Side-chain variants of a minibinder against an S4 domain protein

The target is an S4 domain protein, and the sequence used here may represent one domain of it. Its binding site combines a largely nonpolar face of the N-terminal helix, a pair of loop arginines, and a proline-containing loop that leads into a hydrophobic stretch of helix.

Target sequence: MMAAWQEHIAENSKMDRIRLDKWLWAARFYKTRSLAVQEIGKGRVFVNDQAAKPSREVAAGDHITIRKEDPALQVRVVAVSGVRGPAPVARLLYEETPDSIAARERAAEMRRLAPEPALGIETGRPTKRDRRLIDQMRGKS

Starting binder, a helical miniprotein of 69 residues: GEEEFIRFVEEEQRQTSNLLLIYEMLYYFAEQRLLTADAAMRLLEQFFRQQGAPADFDDETYGFFYKFQ

The predicted pose of the binder on its target:
Amino acid sequence: MMAAWQEHIAENSKMDRIRLDKWLWAARFYKTRSLAVQEIGKGRVFVNDQAAKPSREVAAGDHITIRKEDPALQVRVVAVSGVRGPAPVARLLYEETPDSIAARERAAEMRRLAPEPALGIETGRPTKRDRRLIDQMRGKS
Amino acid sequence: GEEEFIRFVEEEQRQTSNLLLIYEMLYYFAEQRLLTADAAMRLLEQFFRQQGAPADFDDETYGFFYKFQ
Repeated sequence: MMAAWQEHIAENSKMDRIRLDKWLWAARFYKTRSLAVQEIGKGRVFVNDQAAKPSREVAAGDHITIRKEDPALQVRVVAVSGVRGPAPVARLLYEETPDSIAARERAAEMRRLAPEPALGIETGRPTKRDRRLIDQMRGKS
Repeated sequence: GEEEFIRFVEEEQRQTSNLLLIYEMLYYFAEQRLLTADAAMRLLEQFFRQQGAPADFDDETYGFFYKFQ
């Protein structure tokens, strides 16, 4: 069955475009493909500075802007893949633009210079799925 | 059997540092039931560790492989 894998990878290497909604999900910008479709429909996603439909096809070299948070995130598509993997794999599908990185870092610096917030305001606290997994594993016994 | 596919992945792991390629291979073999989920996850963890990448995978990643069983 090695021939089946070689044929599969040869077919996948010919894929040069994929639907925007699937790519956003595969790259882990949205937790589900349906959410990606919704956010595109709300006008929060741009391809090469143009508002896009979920079915808009994207390819390597395209620039995608995601106005999910302020400042907006901008990435260049590095690879086209319909397979959603863990974060280190998903990060291989794109590269954040230098302007996007600079904007994000500037916004973070401005927040540090703001008056001290109350301790109950928790910026940057992630939803920790690893804690849930750990509790799950410990709870099995 | 499964040994054949494990050996194939291990050979590819020695010849590449491409995380995307190895992940897609393991996903494909698990989806096609040519590898068990346990074997696929073991090989994935091994490869991530060899590349110095964090191998603390989330629930979704585990779910992708174990759903094929």

All structures, and all verdicts on whether a mutation strengthens, weakens or maintains binding, are computed rather than measured. In the starting model, binder helix 2 spans much of the site, from target W5 and H8 to the segment between V83 and L93. Binder helix 1 meets the target's N terminus, while helix 3, the following loop and helix 4 lie around target R28, R84, P86 and P88. Each trial modifies the best design so far, called the incumbent, and is compared with it.

Trial 1 introduces F64Q in binder helix 4, which is expected to enhance affinity. The phenylalanine rests against target W25 and R84, whereas the glutamine only grazes R84. Since the prediction improves as contact is lost, a bulky ring may carry a cost here that a flexible, polar side chain avoids. F64Q is carried forward.

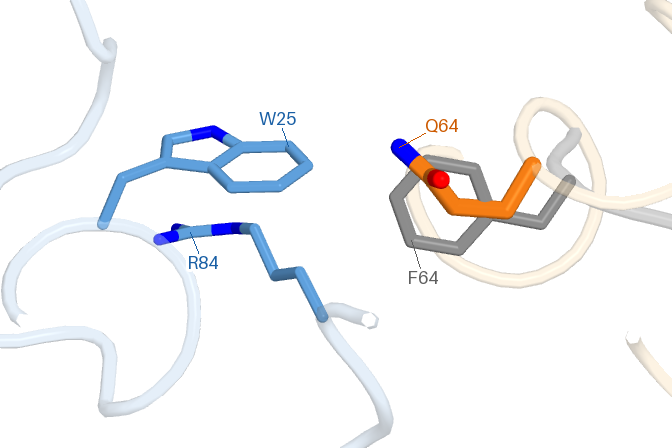
Binder mutation F64Q beside target W25 and R84, with the old side chain in gray, the new one in orange and target residues in blue. Dashes in these pictures mark polar contacts in a single prediction; the description keeps to bonds found in a majority of the models.

In trial 2, Y28F in helix 2 leaves predicted affinity about the same. The tyrosine lies against target W5 and H8, and the phenylalanine keeps these partners while also reaching A4. The ring thus seems sufficient for this part of the target helix, with little contribution from the hydroxyl. The incumbent is unchanged.

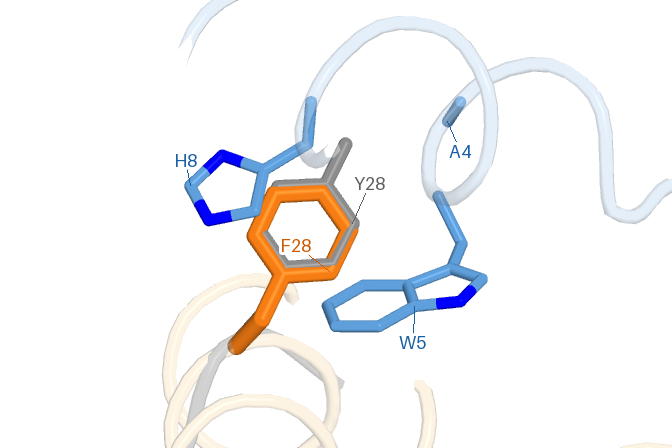
Binder mutation Y28F with target A4, W5 and H8.

Trial 3 makes A53I, in the loop after helix 3, and is expected to enhance affinity greatly. The alanine has no persistent contact with the target, but the isoleucine reaches target P88. Binder L19 also gains contact with target P88 and V89. The larger hydrophobic side chain plausibly completes a nonpolar cluster around the proline ring. A53I joins F64Q in the incumbent.

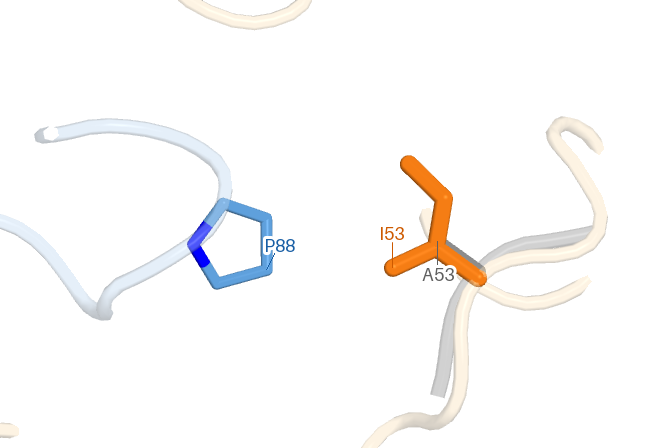
Binder mutation A53I near target P88, with the previous binder superimposed on the new pose.

Trial 4 combines Y28F with E60D in helix 4, and the pair is expected to enhance affinity. Binder residue 28 touches target A4, W5 and H8 both before and after. In the incumbent, binder E60 forms a salt bridge with target R84 only, whereas the shorter aspartate bridges R28 as well. Binder Y23 and Q64 also gain packing against R84. The neutral result of trial 2 makes better placement of the carboxylate a reasonable explanation, but E60D is not tested alone and the background has changed, so the credit stays with the pair. Both mutations are kept.

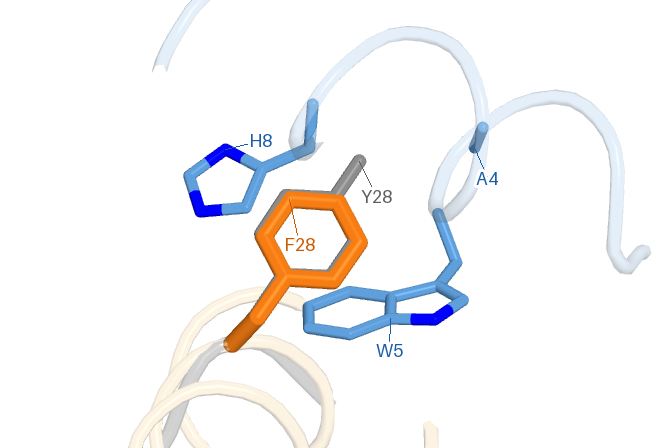
Y28F, one of the paired binder mutations, with target A4, W5 and H8.

With F48M in helix 3, trial 5 is expected to preserve affinity. The phenylalanine covers target P86, P88 and V89, and the methionine retains only P88. Meanwhile, binder L44 comes against target P86 and binder L34 against target M1, which may offset the loss of the ring. The incumbent keeps F48.

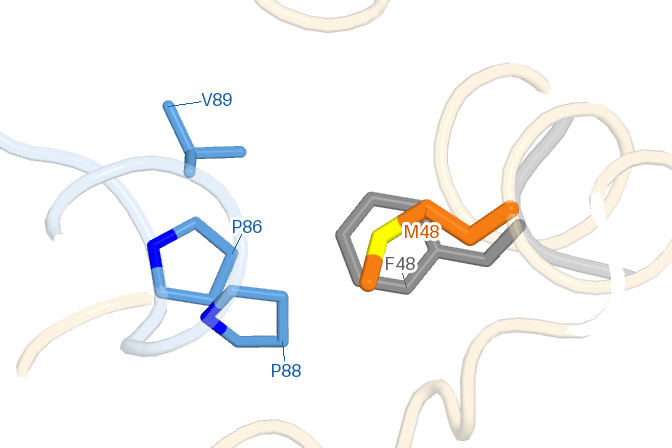
Binder mutation F48M with target P86, P88 and V89.

Trial 6 places D58P in the loop before helix 4, and a large reduction in affinity is expected. The aspartate's salt bridge to target R28 gives way to proline packing against R28 and P86. Nearby, binder T61 loses its hydrogen bond to R28, and binder D60 and Q64 lose packing against target R84. Proline restricts the backbone and lacks an amide hydrogen, so it may distort the entry into helix 4. The mutation is discarded.

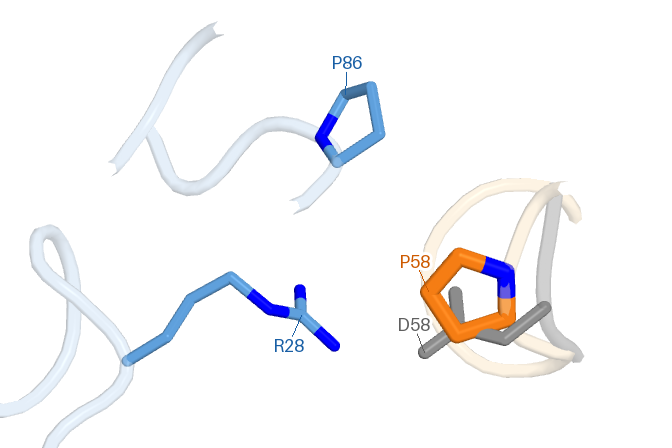
Binder mutation D58P with target R28 and P86.

In trial 7, Y23W in helix 2 is expected to reduce affinity. The tyrosine lies along target V83, R84, G85, P86 and V89 and makes a hydrogen bond to the R84 backbone. Tryptophan touches the same residues without that bond, and packing is also lost between binder F48 and target V89 and between binder Q64 and target R84. The tyrosine probably suits this loop in both its size and the position of its hydroxyl. Y23 stays.

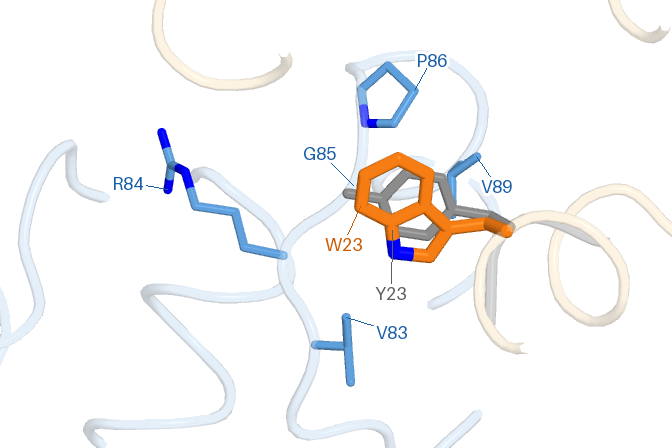
Binder mutation Y23W with target V83, R84, G85, P86 and V89.

Trial 8 restores the starting residue with Q64F, which is expected to reduce affinity sharply. The glutamine contacts target R84, and the returning ring adds W25, but binder D60 no longer packs against R84 and binder T61 loses contact with target P86. In agreement with trial 1, the ring appears to make its own contacts at the expense of the seating of helix 4. Q64 is retained.

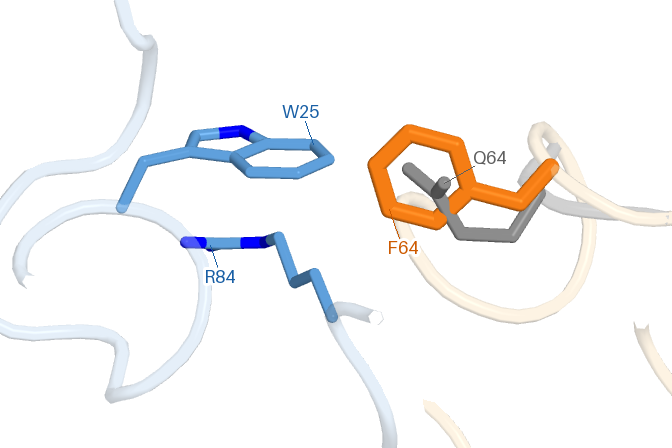
Binder mutation Q64F near target W25 and R84, with the previous binder superimposed on the new pose.

Trial 9 tests L19K in helix 2, with no appreciable change in predicted affinity. The leucine touches target P88, V89 and L92, and the lysine keeps P88 and L92. Its methylene chain can presumably replace much of the leucine surface while its charged tip remains in solvent. The mutation is not adopted.

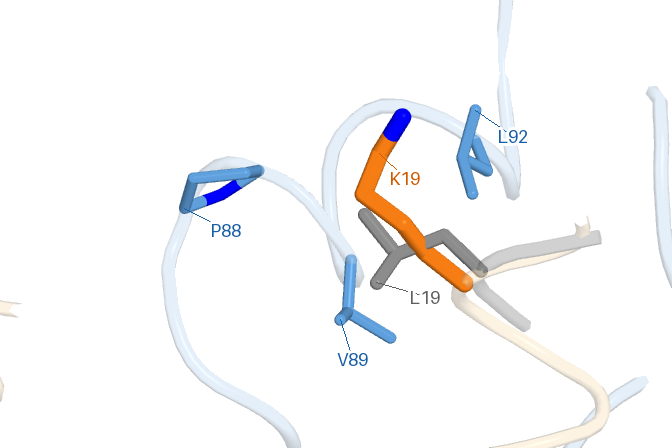
Binder mutation L19K with target P88, V89 and L92.

D58Y, in trial 10, is expected to reduce affinity substantially. The tyrosine makes no lasting target contact, and target R28 loses both the salt bridge from binder D58 and the hydrogen bond from binder T61. Binder D59 pairs with R28 instead, and binder F8 gains contact with target M1, but these evidently do not compensate. A large ring may be hard to accommodate at this point in the loop. The incumbent stands.

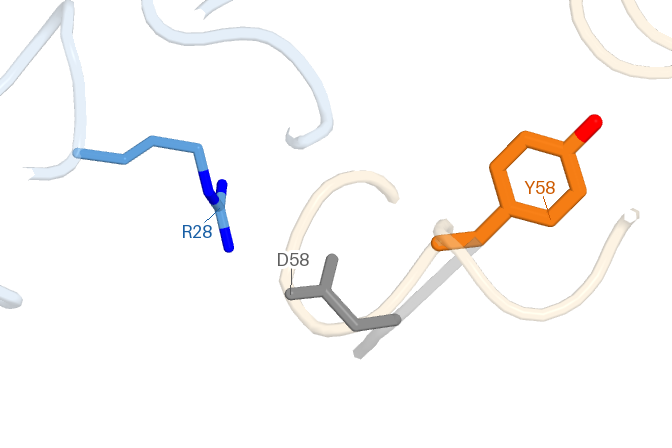
Binder mutation D58Y with target R28.

Trial 11 tries D58N, and predicted affinity holds roughly steady. The asparagine only brushes target R28, so the salt bridge is gone, as is the hydrogen bond from binder T61. Losing these interactions therefore cannot by itself explain the proline and tyrosine results. Asparagine resembles aspartate in size and shape, which suggests that a small polar residue compatible with the loop matters more than the charge. D58 remains in the incumbent.

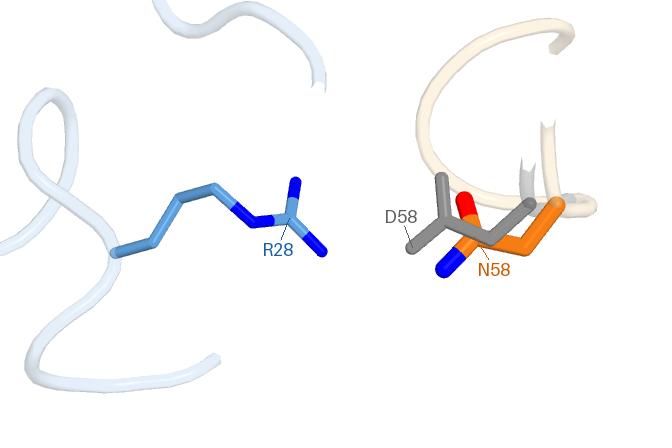
Binder mutation D58N with target R28.

Trial 12 pairs F48I with D58N and is expected to reduce affinity greatly. Where the phenylalanine spans target P86, P88 and V89, the isoleucine scarcely reaches P88, and binder N58 has no stable target partner. Binder D59 takes up the salt bridge to target R28, but binder E24, F57 and D60 lose packing against target V83, P86 and R84, respectively. Because D58N alone is tolerated in the same incumbent, the loss points to F48I, by itself or in combination with it. A β-branched isoleucine may lack the reach of phenylalanine and the flexibility of methionine. Neither mutation is kept.

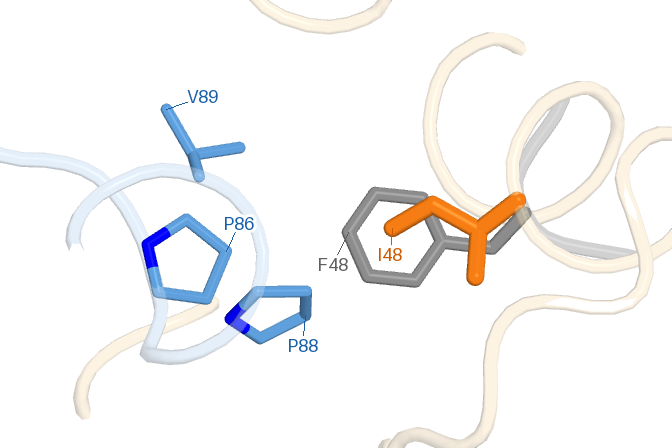
F48I, one of the paired binder mutations, with target P86, P88 and V89.

For L20Y in helix 2, tested in trial 13, reduced affinity is expected. The leucine touches target L93, while the tyrosine also contacts V89 and forms a hydrogen bond with S81. Binder E24, however, gives up its own hydrogen bond to S81 and its contact with target V83, bonding instead to target H8 and N12. The tyrosine may be displacing a neighbor from a more useful position. L20 is retained.

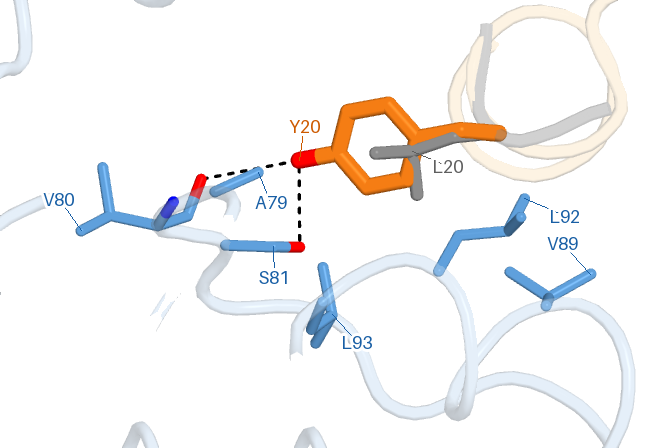
Binder mutation L20Y with target A79, V80, S81, V89, L92 and L93.

Trial 14 makes F5A in helix 1 and T61D in helix 4, which together are expected to leave affinity much as it is. The alanine keeps the phenylalanine's contact with target M1 but not with M2. The aspartate replaces the threonine's hydrogen bond to target R28 with a salt bridge and stays against P86. Binder F29 and L44 gain contact with target M1 and P86, respectively. The mutations could each be neutral or could cancel, and neither is carried forward.

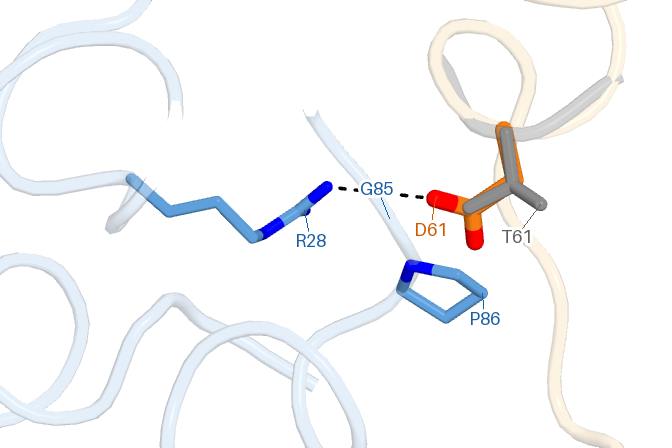
T61D, one of the paired binder mutations, with target R28, G85 and P86.

In trial 15, L20M and L21F in helix 2 yield a predicted affinity similar to the incumbent's. Binder residue 20 extends its contacts from target L93 to include V89 and L92, and residue 21 adds target I9 to W5. The contacts do not explain why this broader hydrophobic coverage brings no gain. Both leucines stay.

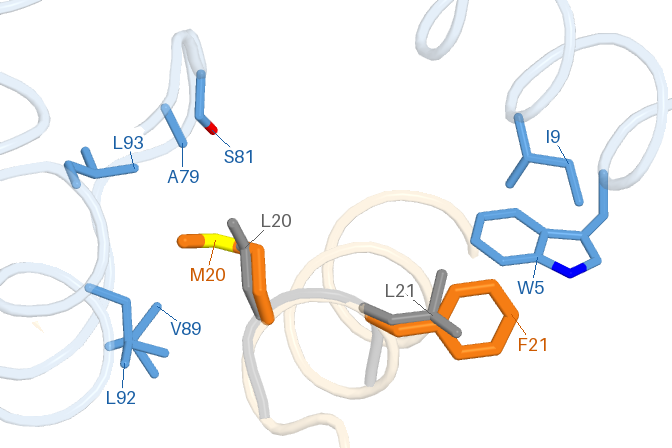
Binder mutations L20M and L21F with target W5, I9, A79, S81, V89, L92 and L93.

Trial 16 introduces F57I in the loop before helix 4 and is expected to reduce affinity. The phenylalanine rests on target P86, whereas the isoleucine has no sustained contact with the target. Aromatic faces associate favorably with proline rings, and the shorter aliphatic side chain probably cannot replace that interaction. F57 is kept.

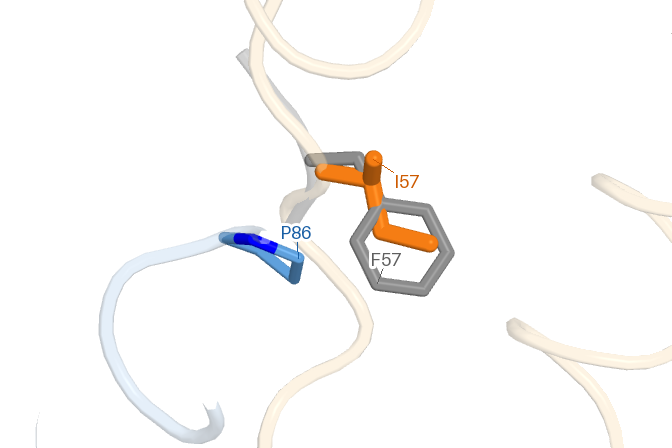
Binder mutation F57I with target P86.

The best design overall is the incumbent from trial 4, which carries Y28F, A53I, E60D and F64Q. Its interface is modelled with confidence, and its predicted affinity is much higher than that of the starting binder.

Final binder sequence: GEEEFIRFVEEEQRQTSNLLLIYEMLYFFAEQRLLTADAAMRLLEQFFRQQGIPADFDDDTYGQFYKFQ

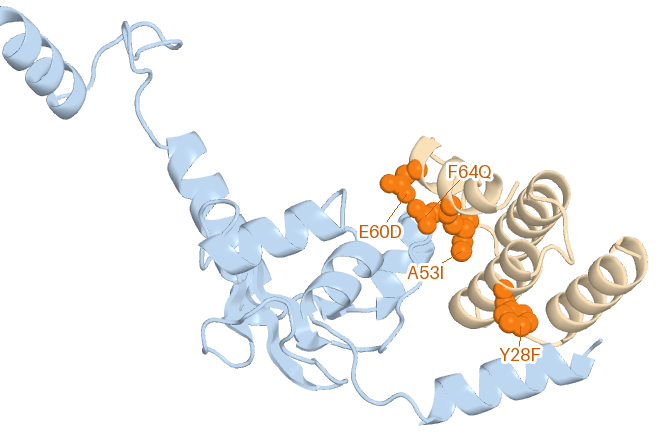
The final complex, with the target in pale blue, the binder in pale orange and side chains that differ from the start as orange spheres.

Against this target, the predictions favor hydrophobic cover over target P86, P88 and V89. The binder supplies it with isoleucine at 53, phenylalanine at 57, phenylalanine or methionine at 48, and a tyrosine at 23 that also bonds to the target backbone. Around target R28 and R84, they favor polar and acidic binder residues: glutamine at 64, aspartate or asparagine at 58, and aspartate at 60, the last assessed only together with Y28F. Binder F8, L21, M25, F28 and F29 form a nonpolar face against target W5, and binder E24 bonds to target S81, although most of these positions are not varied.

Lysine at binder position 19 is tolerated, and the extra hydrophobic contact from L20M with L21F offers no predicted benefit. The predictions argue against phenylalanine at 64, proline or tyrosine at 58, tryptophan at 23, tyrosine at 20, isoleucine at 57 and, at least alongside D58N, isoleucine at 48. More generally, they favor side chains that reach the target while leaving their neighbors' interactions in place.